# A nanobody against the phycocyanobilin lyase subunit CpcE

The nanobody covers a broad, mostly helical surface of CpcE, a subunit of the cyanobacterial lyase that attaches phycocyanobilin to the alpha subunit of phycocyanin. Aromatic, acidic and basic side chains are interspersed across this surface. All structures and binding outcomes here are computed predictions, and none comes from an assay.

Target sequence: MLPQQLTWEQAIARLQGDDLQDRYYAAWYLGTVRDPRGVEPLLLALQDERDRTALGGYPLRRNAAKALGQIGDARAVPGLIEALTCTDFHVREEAAYALAQLGDKRAVDPLLALLQSREQEQPWEALIEALGQLQATEAEAAIRPFLNHPSERVRSAAAWVLYRFTQAEELTQILVALLAHSNSSLRQAALFDLAESGWVAGAPLLATADVALNLRINALKRLFDVALQLGWVPLAQVTAVILPQLEKLF

Starting nanobody: EVQLVESGGGVVQPGRSLRLSCAASGFSLSDYIMHWVRQAPGKGLEWIGNIDEGGDTIYNPSLKSLVTISRDDSTNTLYLQMNSLRAEDTAIYYCAREQRLRATFTTDSYYWGKGTLVTVSS

A model of the two together, with the target as the first chain:
Amino acid sequence: MLPQQLTWEQAIARLQGDDLQDRYYAAWYLGTVRDPRGVEPLLLALQDERDRTALGGYPLRRNAAKALGQIGDARAVPGLIEALTCTDFHVREEAAYALAQLGDKRAVDPLLALLQSREQEQPWEALIEALGQLQATEAEAAIRPFLNHPSERVRSAAAWVLYRFTQAEELTQILVALLAHSNSSLRQAALFDLAESGWVAGAPLLATADVALNLRINALKRLFDVALQLGWVPLAQVTAVILPQLEKLF
Amino acid sequence: EVQLVESGGGVVQPGRSLRLSCAASGFSLSDYIMHWVRQAPGKGLEWIGNIDEGGDTIYNPSLKSLVTISRDDSTNTLYLQMNSLRAEDTAIYYCAREQRLRATFTTDSYYWGKGTLVTVSS
Repeated sequence: MLPQQLTWEQAIARLQGDDLQDRYYAAWYLGTVRDPRGVEPLLLALQDERDRTALGGYPLRRNAAKALGQIGDARAVPGLIEALTCTDFHVREEAAYALAQLGDKRAVDPLLALLQSREQEQPWEALIEALGQLQATEAEAAIRPFLNHPSERVRSAAAWVLYRFTQAEELTQILVALLAHSNSSLRQAALFDLAESGWVAGAPLLATADVALNLRINALKRLFDVALQLGWVPLAQVTAVILPQLEKLF
Repeated sequence: EVQLVESGGGVVQPGRSLRLSCAASGFSLSDYIMHWVRQAPGKGLEWIGNIDEGGDTIYNPSLKSLVTISRDDSTNTLYLQMNSLRAEDTAIYYCAREQRLRATFTTDSYYWGKGTLVTVSS
């Protein structure tokens, strides 16, 4: 989706202005175009509590966290860590995803502390995925109980992250079962969680899943990239298993 | 199965108002950010605005005085109210579900409805 054309100066001016709608749109715009000149103004917006809704939400803070993750500049890491303490569930969720996108290990201890905090509902899926993307293997024991969480999405996140940490084949069974789920959204999530796991042997299952063709292709490409990143399986073997599956789909 | 079906389009005179509907199935609207987008003939996509999980709305600044987005969670239906319609508002109008952005997903895109045509004409 292409945003309305603004100069970066106009976007920053709107972000710093008096109109909530202009501030919110500007934050979204700066993130969408990935302009790093927006980082410092977005960090101010990330702490700005003037726009609290009647339901207790902070839409500007949420949008700023999302935008900082999209921009990908590590200057945002300390502010995003601070945003993990926001009272708004969705701000904490977006901050966790943004920290995962930035890939900076300074986030590991704060994310793990939040995962272990049982005093309120937390964005468990986002926390587990962020710890997985950060390769925070010290979080294994804290994540393992989530294999039994009532939410399918939380169990799936725990499974692919713990598979990355341990390579225990039985963890893939949770993902394989969800790939056959009657709910198409859960099948789509499981498809990409299998790709994130780096389980190269699962490539034929990704290729034949009951999911749209373009998504199956993208998941196989992601599995290839993850397998290269992890390095557990020699490149020749990764290629020999995955490329024939991609070729069948073209 | 996820489906988004827009309706309420048609021919309308300039200056009038129109309300479009987007019926969602296979998911709850309150679990996603939902968008309205339009495409005029021969033009690119223009973002109208969105509504988040909690019901808070954001609009394209050039349209914010003319449009209102709302939803009814009991019927799982998203709405776009458009006022003071002009000929340049002639477009196909789409609702779209924002896919969650994950740090590693390359499929971060929108799930689109089929669209509904609005023609503003005397």

Numbering is sequential along each chain and follows no antibody scheme. Every swap is in the binder, and each variant is built on and compared with the working design, the best one so far.

## CDR3 and the CDR2 edge

The first swap, S109L, replaces a CDR3 serine that has no lasting contact with the target. Its predicted binding is better than that of the start, so it becomes the working design. The leucine rests against target L215, and binder R102 picks up target W160. A larger nonpolar side chain probably reaches surface that serine cannot cover.

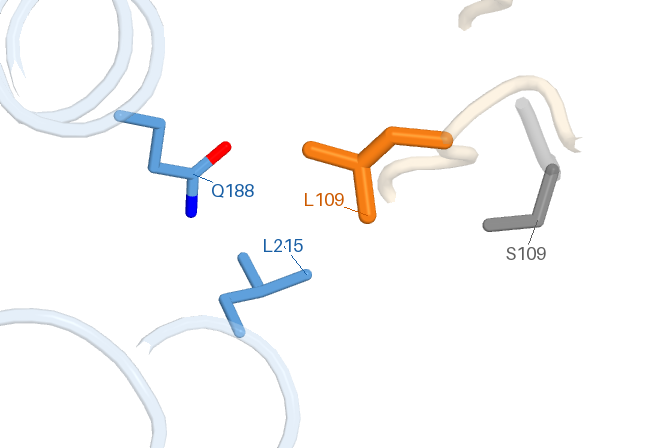
S109L beside target Q188 and L215, with the old side chain in gray, the new one in orange and target residues in blue. Here and below, any dashes link polar atoms that lie close in one sampled model; the description keeps to bonds found in a majority of the models.

Next, D56I and A103G come together. In CDR2, D56 lies against target P59, while in CDR3, A103 touches target Y97 and Q101 and hydrogen-bonds through its backbone to Q101 and E129. The pair strengthens the modelled association, and both swaps are carried forward. I56 covers target Y24, T53 and P59, whereas G103 only grazes target Q133, W160 and E196. Nearby, binder R102 settles against target A157 and D193, and binder F105 against target Y97. Better CDR2 packing or a more pliable CDR3 could be responsible; this variant cannot separate them.

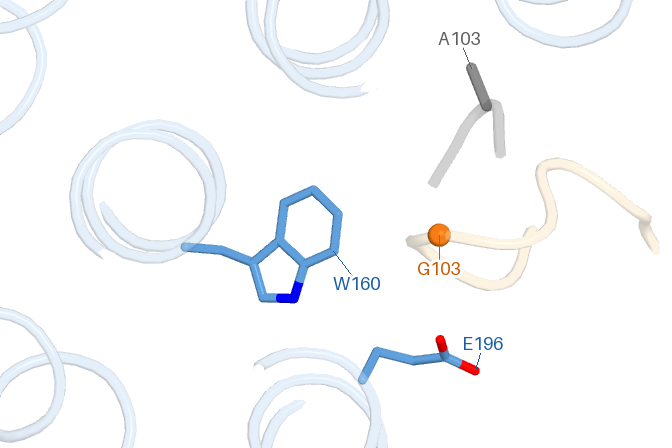
A103G near target W160 and E196, with the old binder superimposed on the new pose.

I56T exchanges the isoleucine lying on target Y24, T53 and P59 for a smaller, more polar residue. Predicted recognition of the target is better, and T56 joins the working design. It keeps target Y24 and P59 but gives up T53, while framework L45 gains target M1. The local contacts do not explain the gain, though a branched side chain with a hydroxyl may suit a partly exposed site.

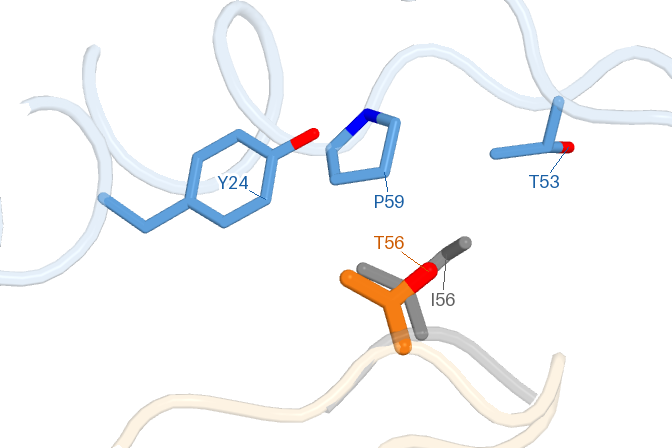
I56T with target Y24, T53 and P59.

## CDR3 along the central helices

R100N replaces a CDR3 arginine that forms a salt bridge with target E94 and leans on target Y97. The swap sharply reduces predicted affinity and is not kept. Asparagine loses the bridge and hardly reaches the tyrosine, and binder R102 slips off target A157 and W160. Asparagine presumably lacks both the length and the charge for this site.

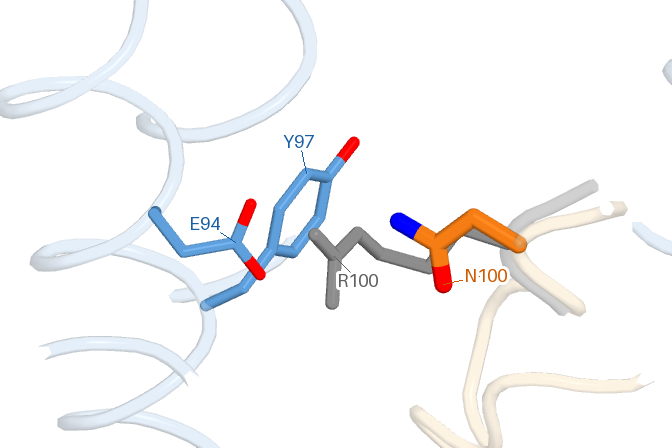
R100N with target E94 and Y97.

L109S restores serine where the leucine, in the current model, only brushes target M1. This is a setback for predicted binding, so leucine stays. Serine finds no stable partner, binder F105 leaves target Y97, and binder T107 loses its hydrogen bond to target K66. Since its own contacts are so light, leucine may help mainly by positioning the loop.

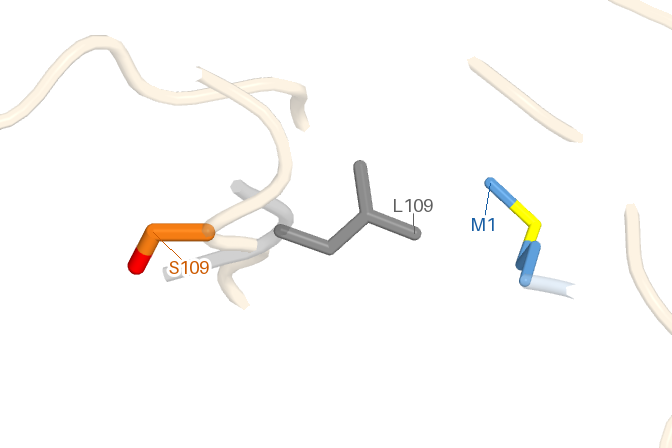
L109S with target M1.

G54L and G103A replace two glycines, the first just touching target L55 and the second skimming target Q133, W160 and E196. Computed binding is weaker, and both glycines remain. L54 does reach target H90, and A103 meets target Y97 and makes a backbone hydrogen bond to Q101. However, binder R102 loses target A157 and binder F105 loses target A100. Either added side chain could be disturbing its loop.

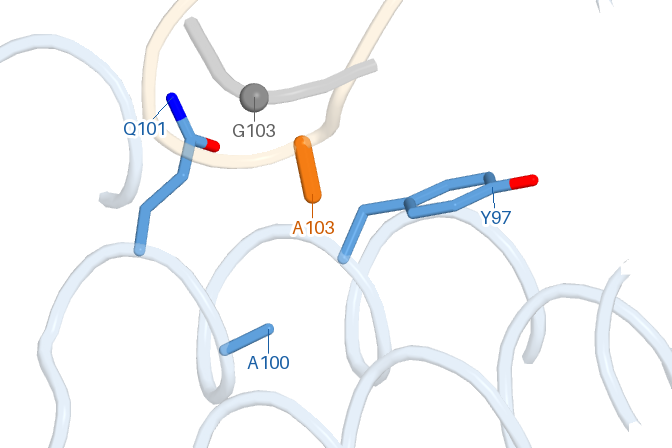
G103A near target Y97, A100 and Q101, with the old binder superimposed on the new pose.

R100Y is paired with Y110L, changing the arginine on target E94 and Y97 and the tyrosine on target Q188. The variant is predicted to bind worse and is set aside. Y100 still lies against target Y97 but cannot form the salt bridge, and L110 makes only glancing contact with target Q188. Both losses may contribute.

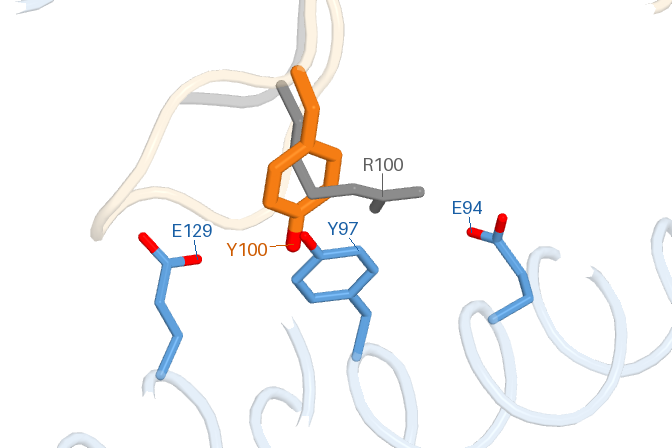
R100Y with target E94, Y97 and E129.

G103A now comes alone, at the glycine that skims target Q133, W160 and E196. It weakens the modelled association, so glycine is retained. Alanine contacts target Y97 and makes backbone hydrogen bonds to target Q101 and E129, but binder R102 again loses target A157. The predictions therefore favor glycine despite its sparser contacts, perhaps because its backbone freedom lets neighboring side chains sit better.

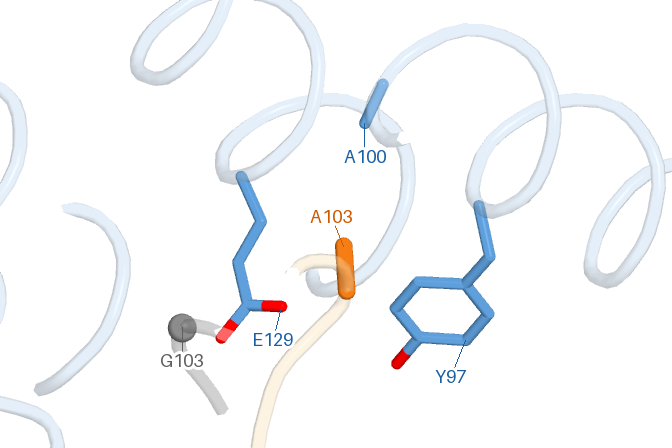
G103A near target Y97, A100 and E129, with the old binder superimposed on the new pose.

R100G removes the side chain that engages target E94 and Y97. Predicted recognition is far poorer, and arginine stays. Glycine holds neither partner, the nanobody shifts on the target, and binder R102 loses its packing against target E129 and A157. This suggests that R100 helps anchor the whole loop.

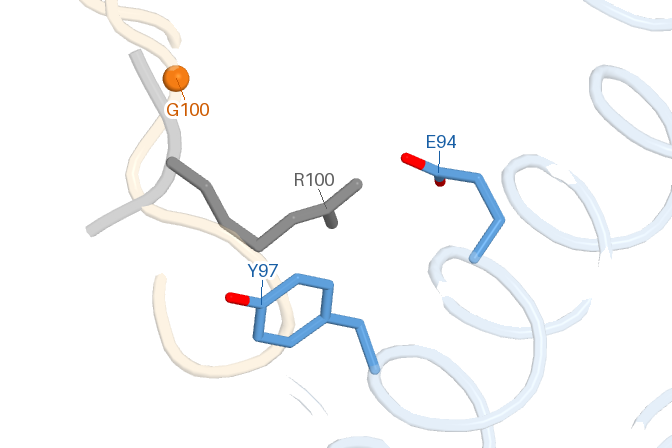
R100G with target E94 and Y97.

## The CDR1 and CDR2 flanks

S28T alters a CDR1 serine with no persistent target contact. The swap is roughly neutral for predicted affinity and is not adopted. Threonine finds no partner either, so its extra methyl group probably has nothing to act on.

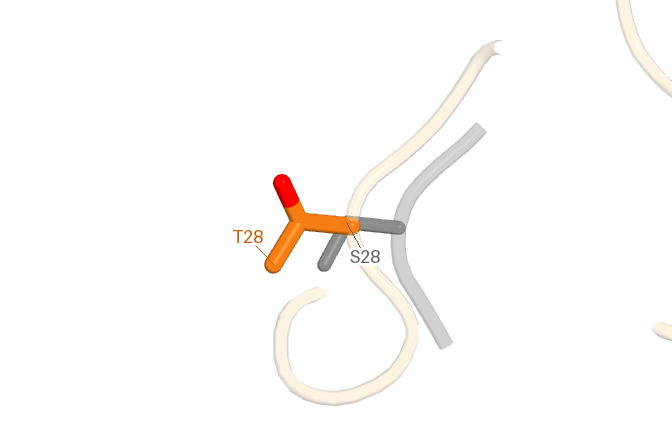
S28T, with no target residue close enough to be drawn.

Y59Q replaces a CDR2 tyrosine that rests on target Q21 and also hydrogen-bonds to it through the backbone. The change is about neutral for computed binding, and the working design keeps tyrosine. Glutamine loses the packing but preserves the backbone bond, which suggests that the ring contributes little.

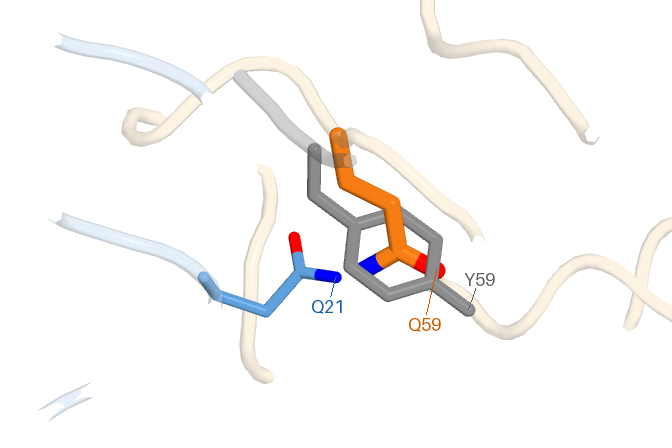
Y59Q with target Q21.

## The middle of CDR3 and the surrounding loops

T56F and F105H change the threonine on target Y24 and P59 and the phenylalanine nestled among target Y97, A100, Q101, E129 and Q133. Predicted binding is weaker, and neither swap is kept. F56 contacts target T53 and P59 but loses Y24. H105 adds hydrogen bonds to target E129 and Q133 but loses Y97. Position 56 may tolerate bulk poorly, or the new bonds may not repay the cost of burying a polar ring.

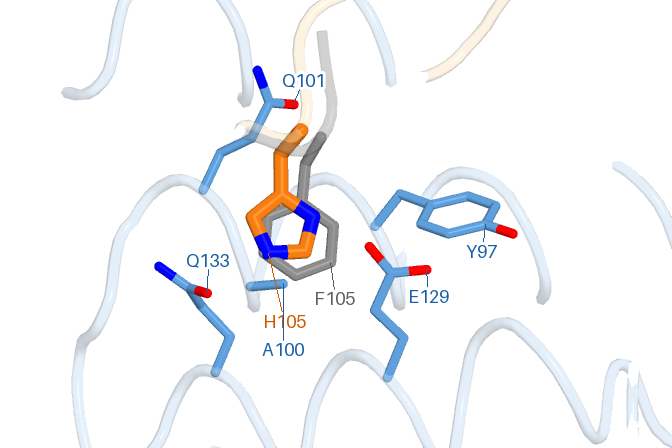
F105H with target Y97, A100, Q101, E129 and Q133.

G26K and R100W alter a CDR1 glycine that grazes target N183 and the arginine on target E94 and Y97. Modelled binding is worse, leaving the working design unchanged. K26 has no settled partner, and W100 lies on target Y97 without a salt bridge. Both variants with an aromatic residue at 100 suffer less than those with asparagine or glycine, hinting that packing partly compensates, although each carries a second swap.

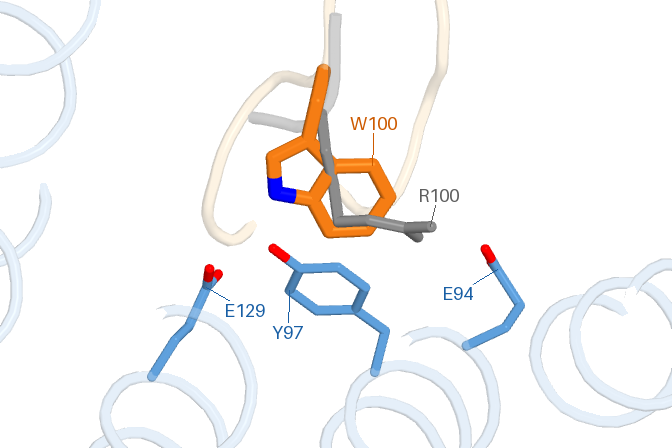
R100W with target E94, Y97 and E129.

T104A and L109S shorten two CDR3 residues in light contact with target Q101 and M1, respectively. Together they weaken the predicted association and are dropped. A104 has no lasting contact, S109 just brushes target L215, and the pose shifts, with binder F105 leaving target Y97 and A100. L109S is unfavorable alone, so the effect of T104A remains unclear.

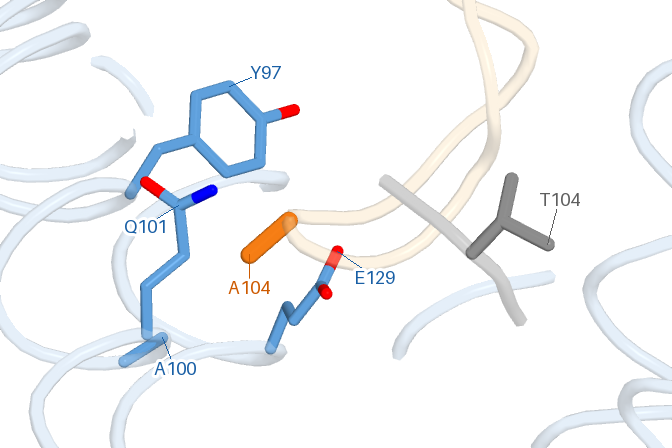
T104A near target Y97, A100, Q101 and E129, with the old binder superimposed on the new pose.

Y59Q, at the tyrosine on target Q21, is combined with R102I. R102 forms salt bridges with target E125, E129 and D193, lies against A157 and W160, and hydrogen-bonds to S156. Predicted recognition is poorer, and neither swap is adopted. Q59 keeps its backbone bond, while I102 trades the arginine's network for contact with target E196. Because Y59Q alone is about neutral, the likely cause is the loss of a long cationic side chain from an acidic pocket.

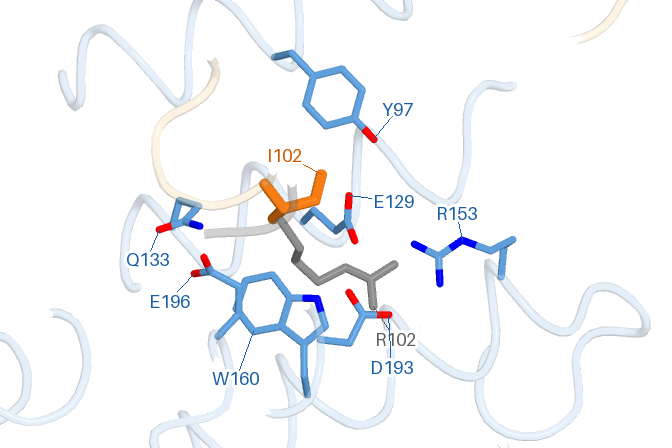
R102I with target Y97, E129, Q133, R153, W160, D193 and E196.

## The whole interface

The best design overall carries D56T, A103G and S109L. It is predicted to bind far better than the start, and its interface is modelled with confidence.

Final sequence: EVQLVESGGGVVQPGRSLRLSCAASGFSLSDYIMHWVRQAPGKGLEWIGNIDEGGTTIYNPSLKSLVTISRDDSTNTLYLQMNSLRAEDTAIYYCAREQRLRGTFTTDLYYWGKGTLVTVSS

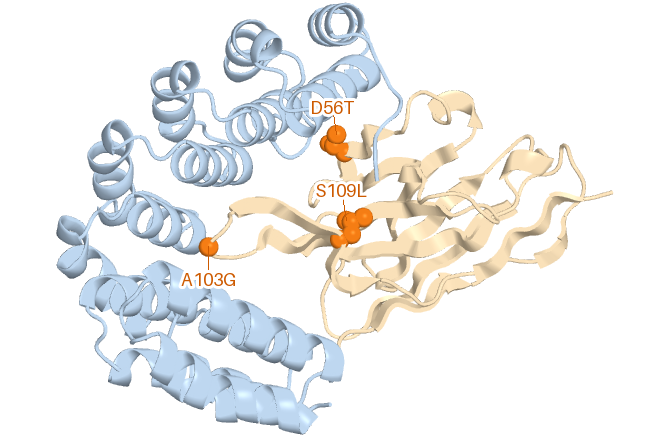
The final complex, with the target in pale blue, the binder in pale orange and side chains that differ from the start as orange spheres.

The predictions favor a CDR3 that brings long, positive side chains to the target's acidic helices. The evidence is clearest for binder R100, against target E94 and Y97, and less direct for binder R102, among target E125, E129 and D193. Around them, glycine is preferred to alanine at 103, and leucine to serine at 109. Binder F105 provides broad aromatic packing, though it is never varied alone.

In CDR2, the favored residue at 56 is a compact threonine against target Y24 and P59. Binder positions 28 and 59 tolerate the swaps tried. Other modelled contacts remain untested, including binder D52 and E53 with target R62, binder K64 with target D19 and D22, and binder W47 with target M1, Y25 and W28.

The predictions argue against removing either arginine's charge, shrinking 109 to serine, or giving 103 even a methyl group. Extra contacts at one position appear to be worth little if the neighboring side chains lose their fit.